User: My target is a response regulator from Catalimonadaceae, possibly just one domain of it.

Target sequence: MHQVNILLVDDHQIIRDGIKLMLQSCDFINIAEEASNVTEALQVLERSSDIGMVISDISLPREDGFELLRAVKKNYDDVRFLFLSMYIEEQYALQAVEHGADGYLPKDVSVNALIGAIKTIREGDICYDKKISDLIIKAFINKNIRRYGIGESSRSLTKREKEILAQVIDGVSNANIAEKLDISVRTVENHRANILRKVGVKNTAELVRYTLQHDVLN

Starting nanobody: QVQLQESGGGLVQAGGSLRLSCAASGNISSIAMMGWYRQAPGKERELVASISSDGRTAYADSVKGRFTISRDNAKNTVYLQMNSLKPEDTAVYYCAAIVIDRVGGTVIIRRSNDYWGQGTQVTVSS

Computed backbone of the complex, before any changes:
């Protein structure tokens, strides 16, 4: 029996306290550290080599949980990562798969389901909410295909459109895309509309799903 | 538990054909996708072809038109027909599966890299 030491990341202490209360009856779970933002979470990980799992909200101050996910997977590849979020959103679920999150569950998940997910993820498996199960299974299959081979091509997208699509997949706002690429917000909107037309989908959620099912970024 | 067993590898001259087989056993209903991967000496493992439980197929560009993946559901076996073989097709070929479970309110994806066969050598002489 070895405890899993958890870093719990959420910008509201009352939420962190609630989660700690939910988990207090489980002997193999230890909430070893807490953080309220990405910077604090990374500082904890740097000083604490015994953290085995991060449980994080997606909505964090000035940064989002995907920034934390990317940093953890780049620098602490033995640390498991579970999103616990107010809502289950298809675009966030697809991003979670793309960037290697080990799970994505809603905050109103039952105590038993949360404990089960932590146990499953500690054992090396991936755990997602059933509301998005078919989408996640397809995205995971397509990610494995792209990682080890070539699927359908999207050669019709321009270089700029690919740059914008990459930011859209990462959940970056139009304003932040415009700033990063040194173009106007309206130009970003026009590029996004062109991408939707070229790919043949009606909205951003379908675009993100299509991108994870097909390799439109080279 | 799912177990995978490859067969059908061997030595063949360029332009020849081979058919690989991968028999699945154990909890087959949990298999969402099966595929063939290959690893040449000194190279990373790459996807060759895949077939999902609903019959959808995908191929690497390097093998399109030459290789065909198919499934015999009665035998729980996936086949890779390899035609017009080239020396660059020389590799160890691995069968792999993506396994999922549905438990309560969650979907558990068993890591696909943990469900591999032992590999079968294909050698294409020039």
């Amino acid at each position: 029996m070895h405890q899993v030491n958890i870093l719990l990341v959420d910008d509201h202490q009352i939420i962190r306290d609630g989660i700690k209360l939910m988990l207090q009856s489980c002997d193999f779970i230890n909430i070893a550290e807490e953080a309220s933002n990405v910077t604090e979470a990374l500082q904890v990980l740097e000083r604490s080599s015994d953290i085995g799992m991060v449980i994080s909200d997606i909505s964090l101050p000035r940064e989002d949980g995907f920034e934390l996910l990317r940093a953890v997977k780049k620098n602490y590849d033995d640390v498991r990562f579970l999103f616990l979020s107010m809502y289950i959103e298809e675009q966030y679920a697809l991003q979670a798969v793309e960037h290697g999150a080990d799970g994505y569950l809603p905050k109103d998940v039952s105590v038993n389901a949360l404990i089960g997910a932590i146990k499953t993820i500690r054992e090396g498996d991936i755990c997602y909410d059933k509301k998005i199960s078919d989408l996640i299974i397809k995205a995971f299959i397509n990610k494995n295909i792209r990682r080890y081979g070539i699927g359908e091509s999207s050669r019709s997208l321009t270089k700029r459109e690919k740059e914008i699509l990459a930011q859209v997949i990462d959940g970056v706002s139009n304003a932040n895309i415009a700033e990063k690429l040194d173009i106007s917000v309206r130009t970003v909107e026009n590029h996004r509309a062109n991408i939707l037309r070229k790919v043949g989908v009606k909205n951003t959620a379908e675009l993100v799903r299509y991108t994870l099912q097909h390799d439109v970024l080279n | 538990q799912v177990q995978l067993q490859e067969s059908g590898g061997g030595l063949v001259q360029a332009g020849g054909s081979l058919r690989l087989s991968c028999a699945a056993s154990g909890n087959i209903s949990s298999i969402a996708m099966m595929g063939w991967y290959r690893q040449a000496p000194g190279k990373e493992r790459e996807l060759v072809a895949s077939i999902s439980s609903d019959g959808r197929t995908a191929y690497a560009d390097s093998v399109k038109g030459r290789f065909t993946i198919s499934r015999d559901n009665a035998k729980n076996t996936v086949y890779l027909q390899m035609n017009s073989l080239k020396p660059e097709d020389t590799a160890v070929y691995y069968c792999a599966a993506i396994v999922i479970d549905r438990v309560g309110g969650t979907v558990i994806i068993r890591r696909s890299n943990d469900y591999w066969g032992q590999g079968t050598q294909v050698t294409v002489s020039s």

Where is the site?

Reply: It spans a target strand around I126–Y128 and a helical face from S133 to Y148. The binder's CDR3 pairs with the strand through backbone hydrogen bonds, while CDR1, CDR3 and framework side chains meet the helical face. Numbering is sequential along each chain. All structures and binding outcomes here are computed, not measured.

User: Binder T106, in CDR3, rests on target C127. Describe the change in predicted affinity resulting from T106L.

Reply: Predicted affinity holds about steady. Leucine also reaches target L105 and A117, but binder L47 loses target I145, possibly offsetting that. The start remains the running best.

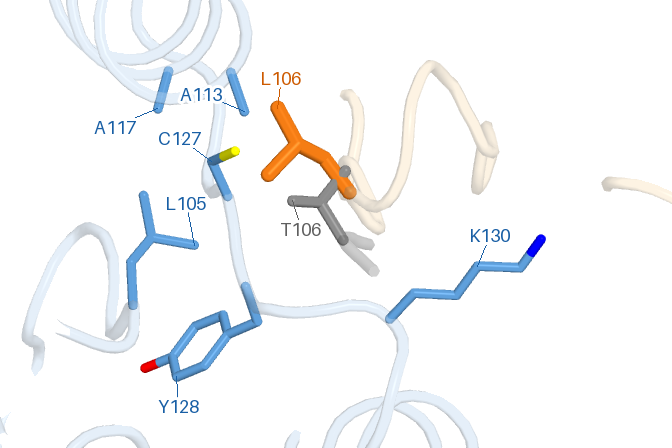
T106L, with the old side chain gray, the new one orange and target residues including L105, A117 and C127 blue. These views use one predicted model apiece and draw its polar contacts as dashes; the text follows the consensus of the predictions, so the two can differ.

User: Binder S50, in CDR2, grazes target I145. V107, in CDR3, pairs with target Y128's backbone and touches S133 and I137. Does S50Y/V107W make the binder less sticky?

Reply: Yes, far less sticky in the prediction. No reliable pose emerges. Either ring might crowd the interface, but their effects can't be separated.

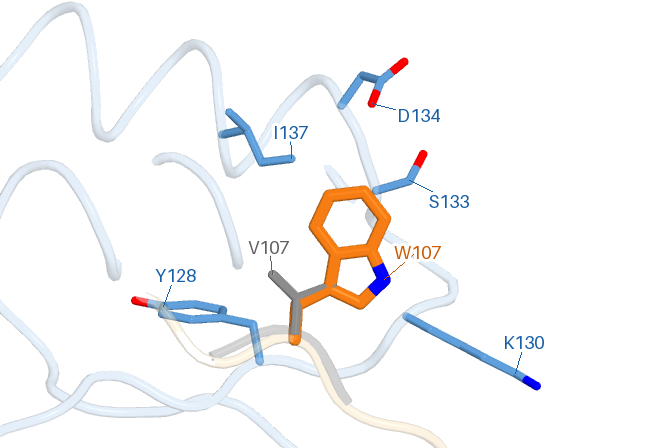
V107W beside target Y128, S133 and I137.

User: Binder M33, in CDR1, lies against target I141, while S112, in CDR3, has no steady partner. How's binding affected by M33F/S112N?

Reply: Negatively, by prediction. The pose is uncertain, so it is only a guess that a rigid ring fits less well than flexible methionine.

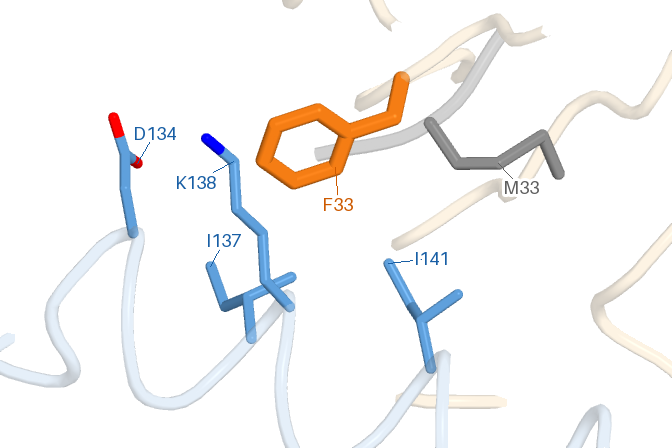
M33F near target I137, K138 and I141.

User: Binder R102, in CDR3, hydrogen-bonds to target S133, which binder V107 also touches. What does R102I/V107W do to predicted affinity?

Reply: Predicted affinity falls, with no dependable pose. Both variants containing W107 lose ground, suggesting tryptophan is too bulky there, though neither isolates it.

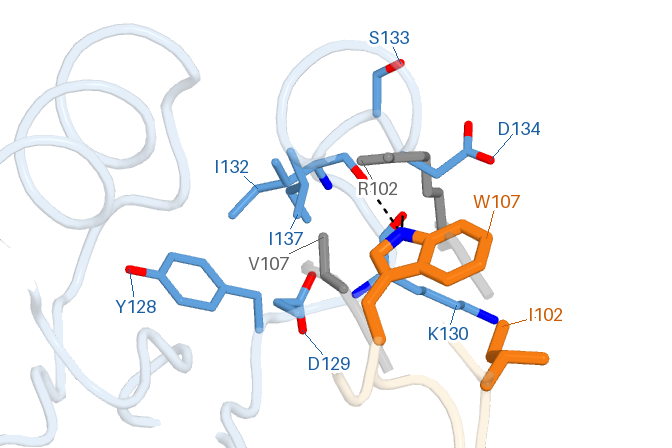
R102I/V107W with target Y128, K130, S133 and I137.

User: R102Y/T106L replaces the binder residues touching target S133 and C127. Is this variant less sticky?

Reply: No, it is predicted to be stickier and becomes the running best. Y102 lies against target K130 and S133, and L106 against target L105, A113, A117 and C127, though binder Y37 loses target Y148. The ring may cover lysine's hydrocarbon stem while leucine covers a nonpolar patch. T106L alone is neutral, which points to tyrosine or the combination.

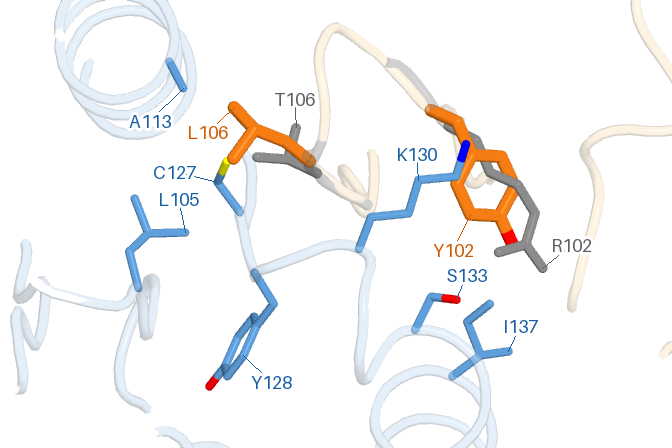
R102Y/T106L with target L105, A113, C127, K130 and S133.

User: In CDR3, I108 touches target T120, and R110 forms a salt bridge with target D125. How's binding affected by I108L/R110Y?

Reply: Very negatively in the prediction, which finds no convincing pose. Tyrosine cannot supply the positive charge for that salt bridge, a plausible cause, although reshaping position 108 may also matter.

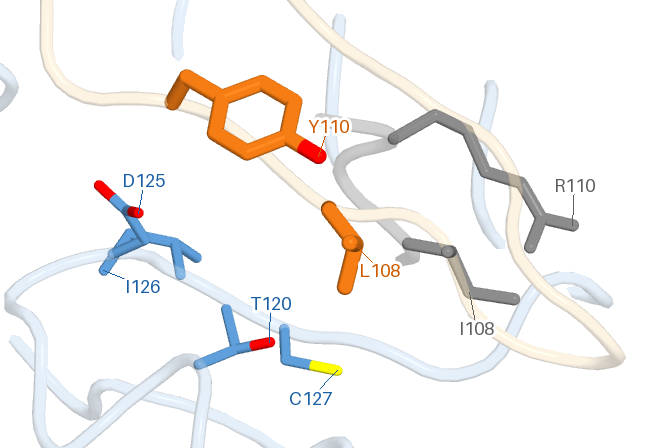
I108L/R110Y near target T120 and D125.

User: Binder A32, in CDR1, skims target I137 and I141, and I100, in CDR3, leans on I137. Describe the change in predicted affinity from A32S/I100R.

Reply: Predicted affinity falls sharply, and the pose is unresolved. Both swaps bring polar groups toward the target's isoleucines, where burying them, especially a charge, is probably costly.

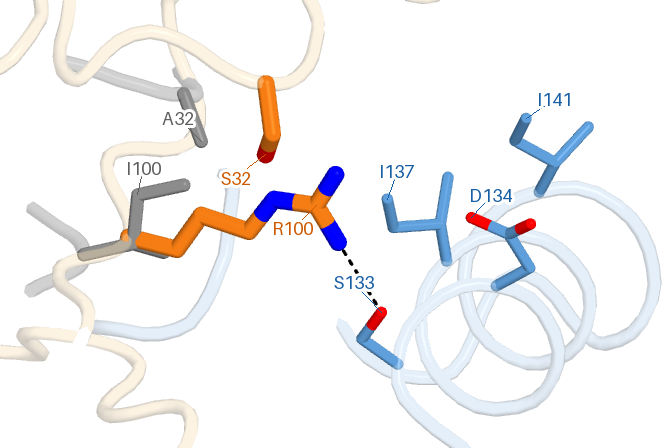
A32S/I100R near target I137 and I141.

User: Binder I109, in CDR3, pairs with target I126's backbone and nestles against I126 and F140. Binder S112 now brushes target D125. Is I109M/S112Y less sticky?

Reply: Yes, it is predicted to be less sticky. M109 keeps those contacts and adds target I136, while Y112 meets target G124 and N194. However, the pose shifts: binder R111 loses its hydrogen bond to target D125 and nears the like-charged target K73, and binder Y102 and L106 lose some packing. Those costs may outweigh the additions.

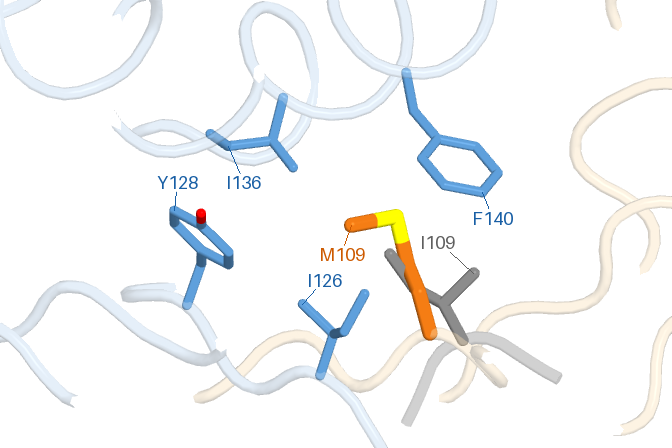
I109M among target I126, Y128, I136 and F140.

User: Binder V107 now touches target Y128, K130 and S133. How's binding affected by V107L?

Reply: Positively, by prediction, making this the running best. Leucine keeps the backbone bond to target Y128 and sits against Y128, S133, I136 and I137. Its extra reach probably fills the hydrophobic space between strand and helix. In the binder's framework, Y37 gains a hydrogen bond to target N144 and touches Y148 again, and binder L47 pairs with Y148's backbone.

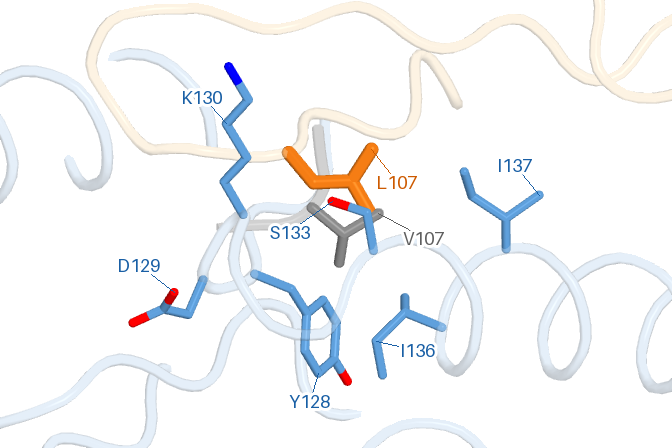
V107L among target Y128, S133, I136 and I137.

User: Binder M33 contacts target I141 and N144. Binder S112 touches target G124 and has a backbone hydrogen bond to D125. Describe the effect of M33I/S112N on predicted affinity.

Reply: Predicted affinity falls. I33 keeps methionine's partners and N112 keeps the D125 bond, but the pose moves. Binder R56 gains a hydrogen bond to target N142, while binder Y37 and L47 lose theirs and L47 leaves target I145. Weaker framework contact may explain the drop.

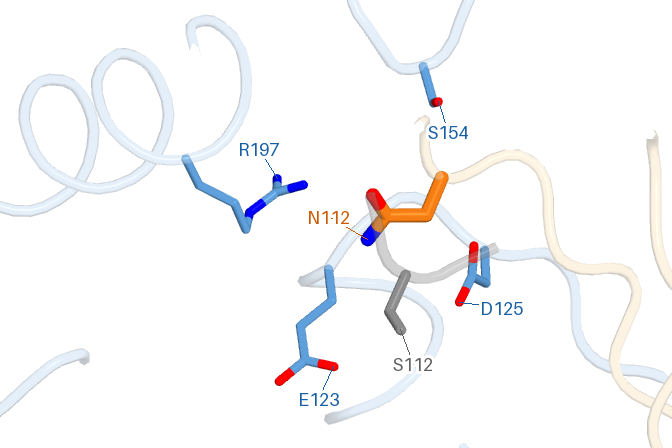
S112N with target E123, D125, S154 and R197.

User: Binder R56, in CDR2, only brushes target K138, and binder S112 still meets target G124 and D125. Does R56T/S112N make it less sticky?

Reply: No, it is modelled as stickier and becomes the running best. T56 has no lasting target contact and N112 merely grazes target N144, so the contacts don't explain the gain. Neither swap can be credited alone.

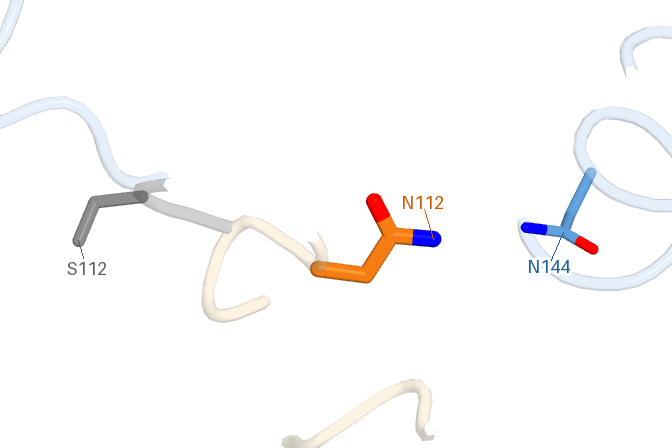
S112N near target N144.

User: Binder I109 still sits against target I126 and F140. How's binding affected by I109L?

Reply: Very negatively, according to the prediction. Leucine retains those contacts and adds target Y128, and binder N113 meets target F140. But the pose shifts, breaking the hydrogen bonds of binder Y37 and L47 and parting binder M33 from target N144. Isoleucine's branching near the backbone may help set the binder's angle.

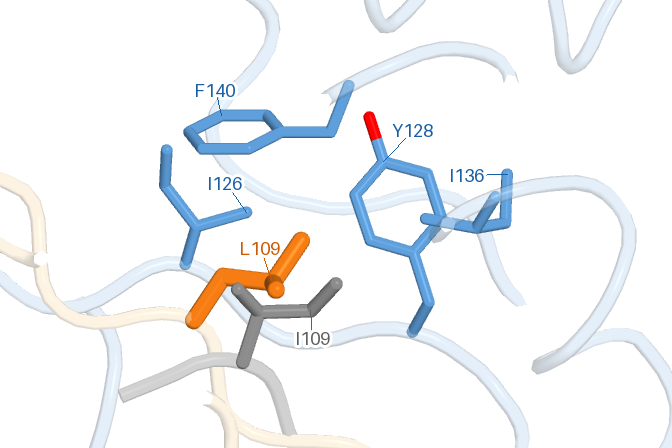
I109L among target I126, Y128, I136 and F140.

User: Binder M33 rests on target I141 and N144. Describe the change in predicted affinity from M33I alone.

Reply: Predicted affinity falls steeply. In a shifted pose, I33 touches target I141, I145 and I150. Binder Y37 trades target N144 and Y148 for I150, and target I145 loses binder L47 while gaining a hydrogen bond from binder S50. Unbranched methionine seems to seat this helix better, consistent with the other variants at 33.

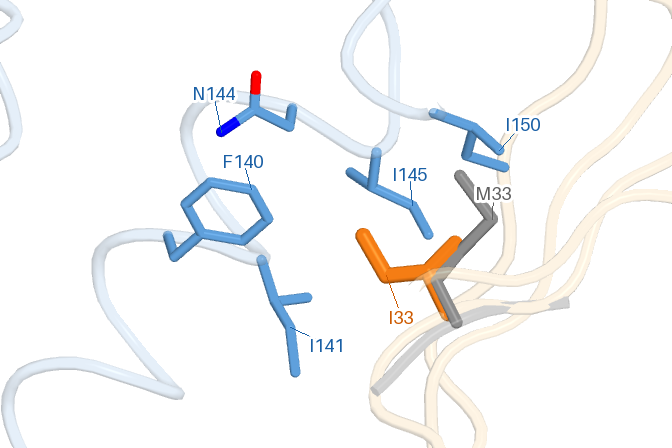
M33I with target I141, N144, I145 and I150.

User: Binder D101, in CDR3, has no stable target contact. Is the D101E variant less sticky?

Reply: Yes, much less sticky by prediction. E101 also lacks a steady partner. Binder R111 gains target I126 and binder M33 loses target N144, which hardly explains so large a drop. The longer side chain might disturb the loop's shape.

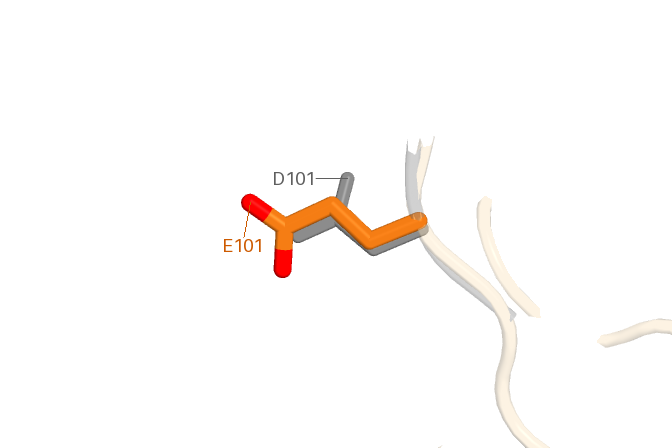
D101E, with no target residue close enough to draw.

User: Binder G104, in CDR3, skims target K130, and binder I109 meets target I126 and F140. How's binding affected by G104D/I109L?

Reply: Very negatively, as computed. D104 grazes target A113, L109 keeps isoleucine's contacts, and binder Y102 gains a hydrogen bond to target S133. The pose shifts and the framework hydrogen bonds vanish, as with I109L alone, so that swap could account for the loss. G104D's own effect is unclear.

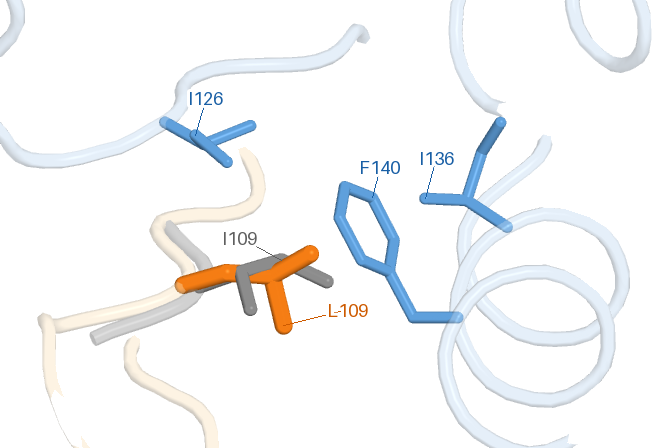
I109L beside target I126, I136 and F140.

User: Binder L107 lies against target Y128, S133, I136 and I137. What happens to predicted affinity with L107S?

Reply: Predicted affinity falls sharply. Serine keeps the backbone pairing and hydrogen-bonds to target S133, but leucine's packing disappears, the pose moves and the framework hydrogen bonds break. A small polar group apparently cannot replace that hydrophobic filling.

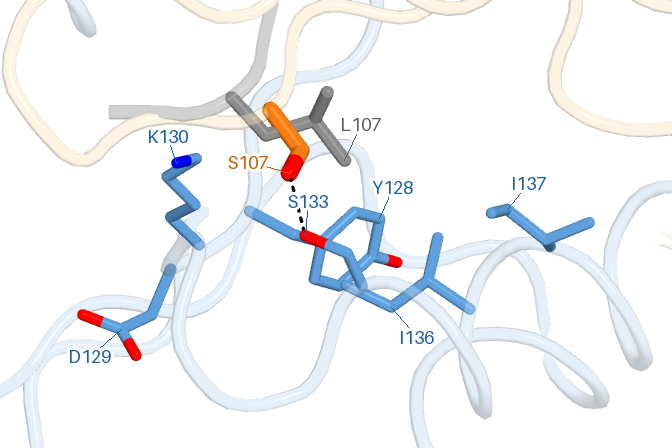
L107S among target Y128, S133, I136 and I137.

User: Which design is best overall?

Reply: The one carrying R56T/R102Y/T106L/V107L/S112N. It is predicted to bind far better than the start, with a confidently modelled interface.

Final sequence: QVQLQESGGGLVQAGGSLRLSCAASGNISSIAMMGWYRQAPGKERELVASISSDGTTAYADSVKGRFTISRDNAKNTVYLQMNSLKPEDTAVYYCAAIVIDYVGGLLIIRRNNDYWGQGTQVTVSS

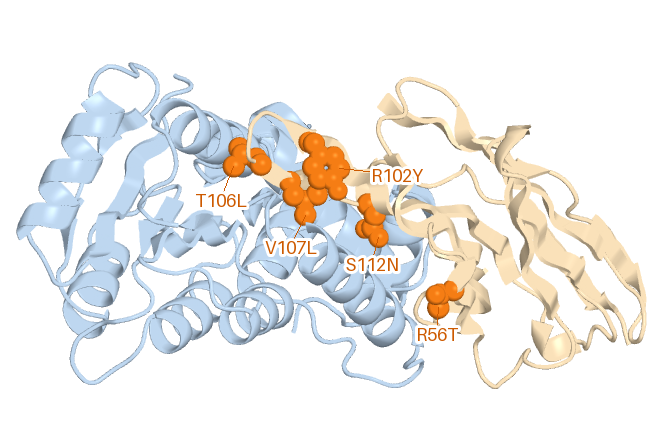
The whole final complex, with the target pale blue, the binder pale orange and side chains differing from the start as orange spheres.

User: What does this target want from a binder?

Reply: The predictions favor a CDR3 whose G105, L107 and I109 pair with the backbone of target K130, Y128 and I126. Hydrophobic shape matters along it: leucine at 107 reaches target I136 and I137, and isoleucine at 109 meets target I126 and F140. Binder Y102 and L106 are favored together, covering target K130 and the patch around C127. The best design also keeps binder I108 on target T120 and the positive R110 beside target D125.

Along the helical face, the predictions favor flexible binder M33 on target I141, flanked by the binder's nonpolar I98 and I100, with framework Y37, L47 and W116 holding the target's N144–Y148 stretch.

They disfavor serine at 107, leucine at 109, isoleucine at 33 and glutamate at 101. Paired swaps also cast doubt on tryptophan at 107, charge at 100 and removing R110. New local contacts tend not to help when the pose shifts and the framework loses its hold.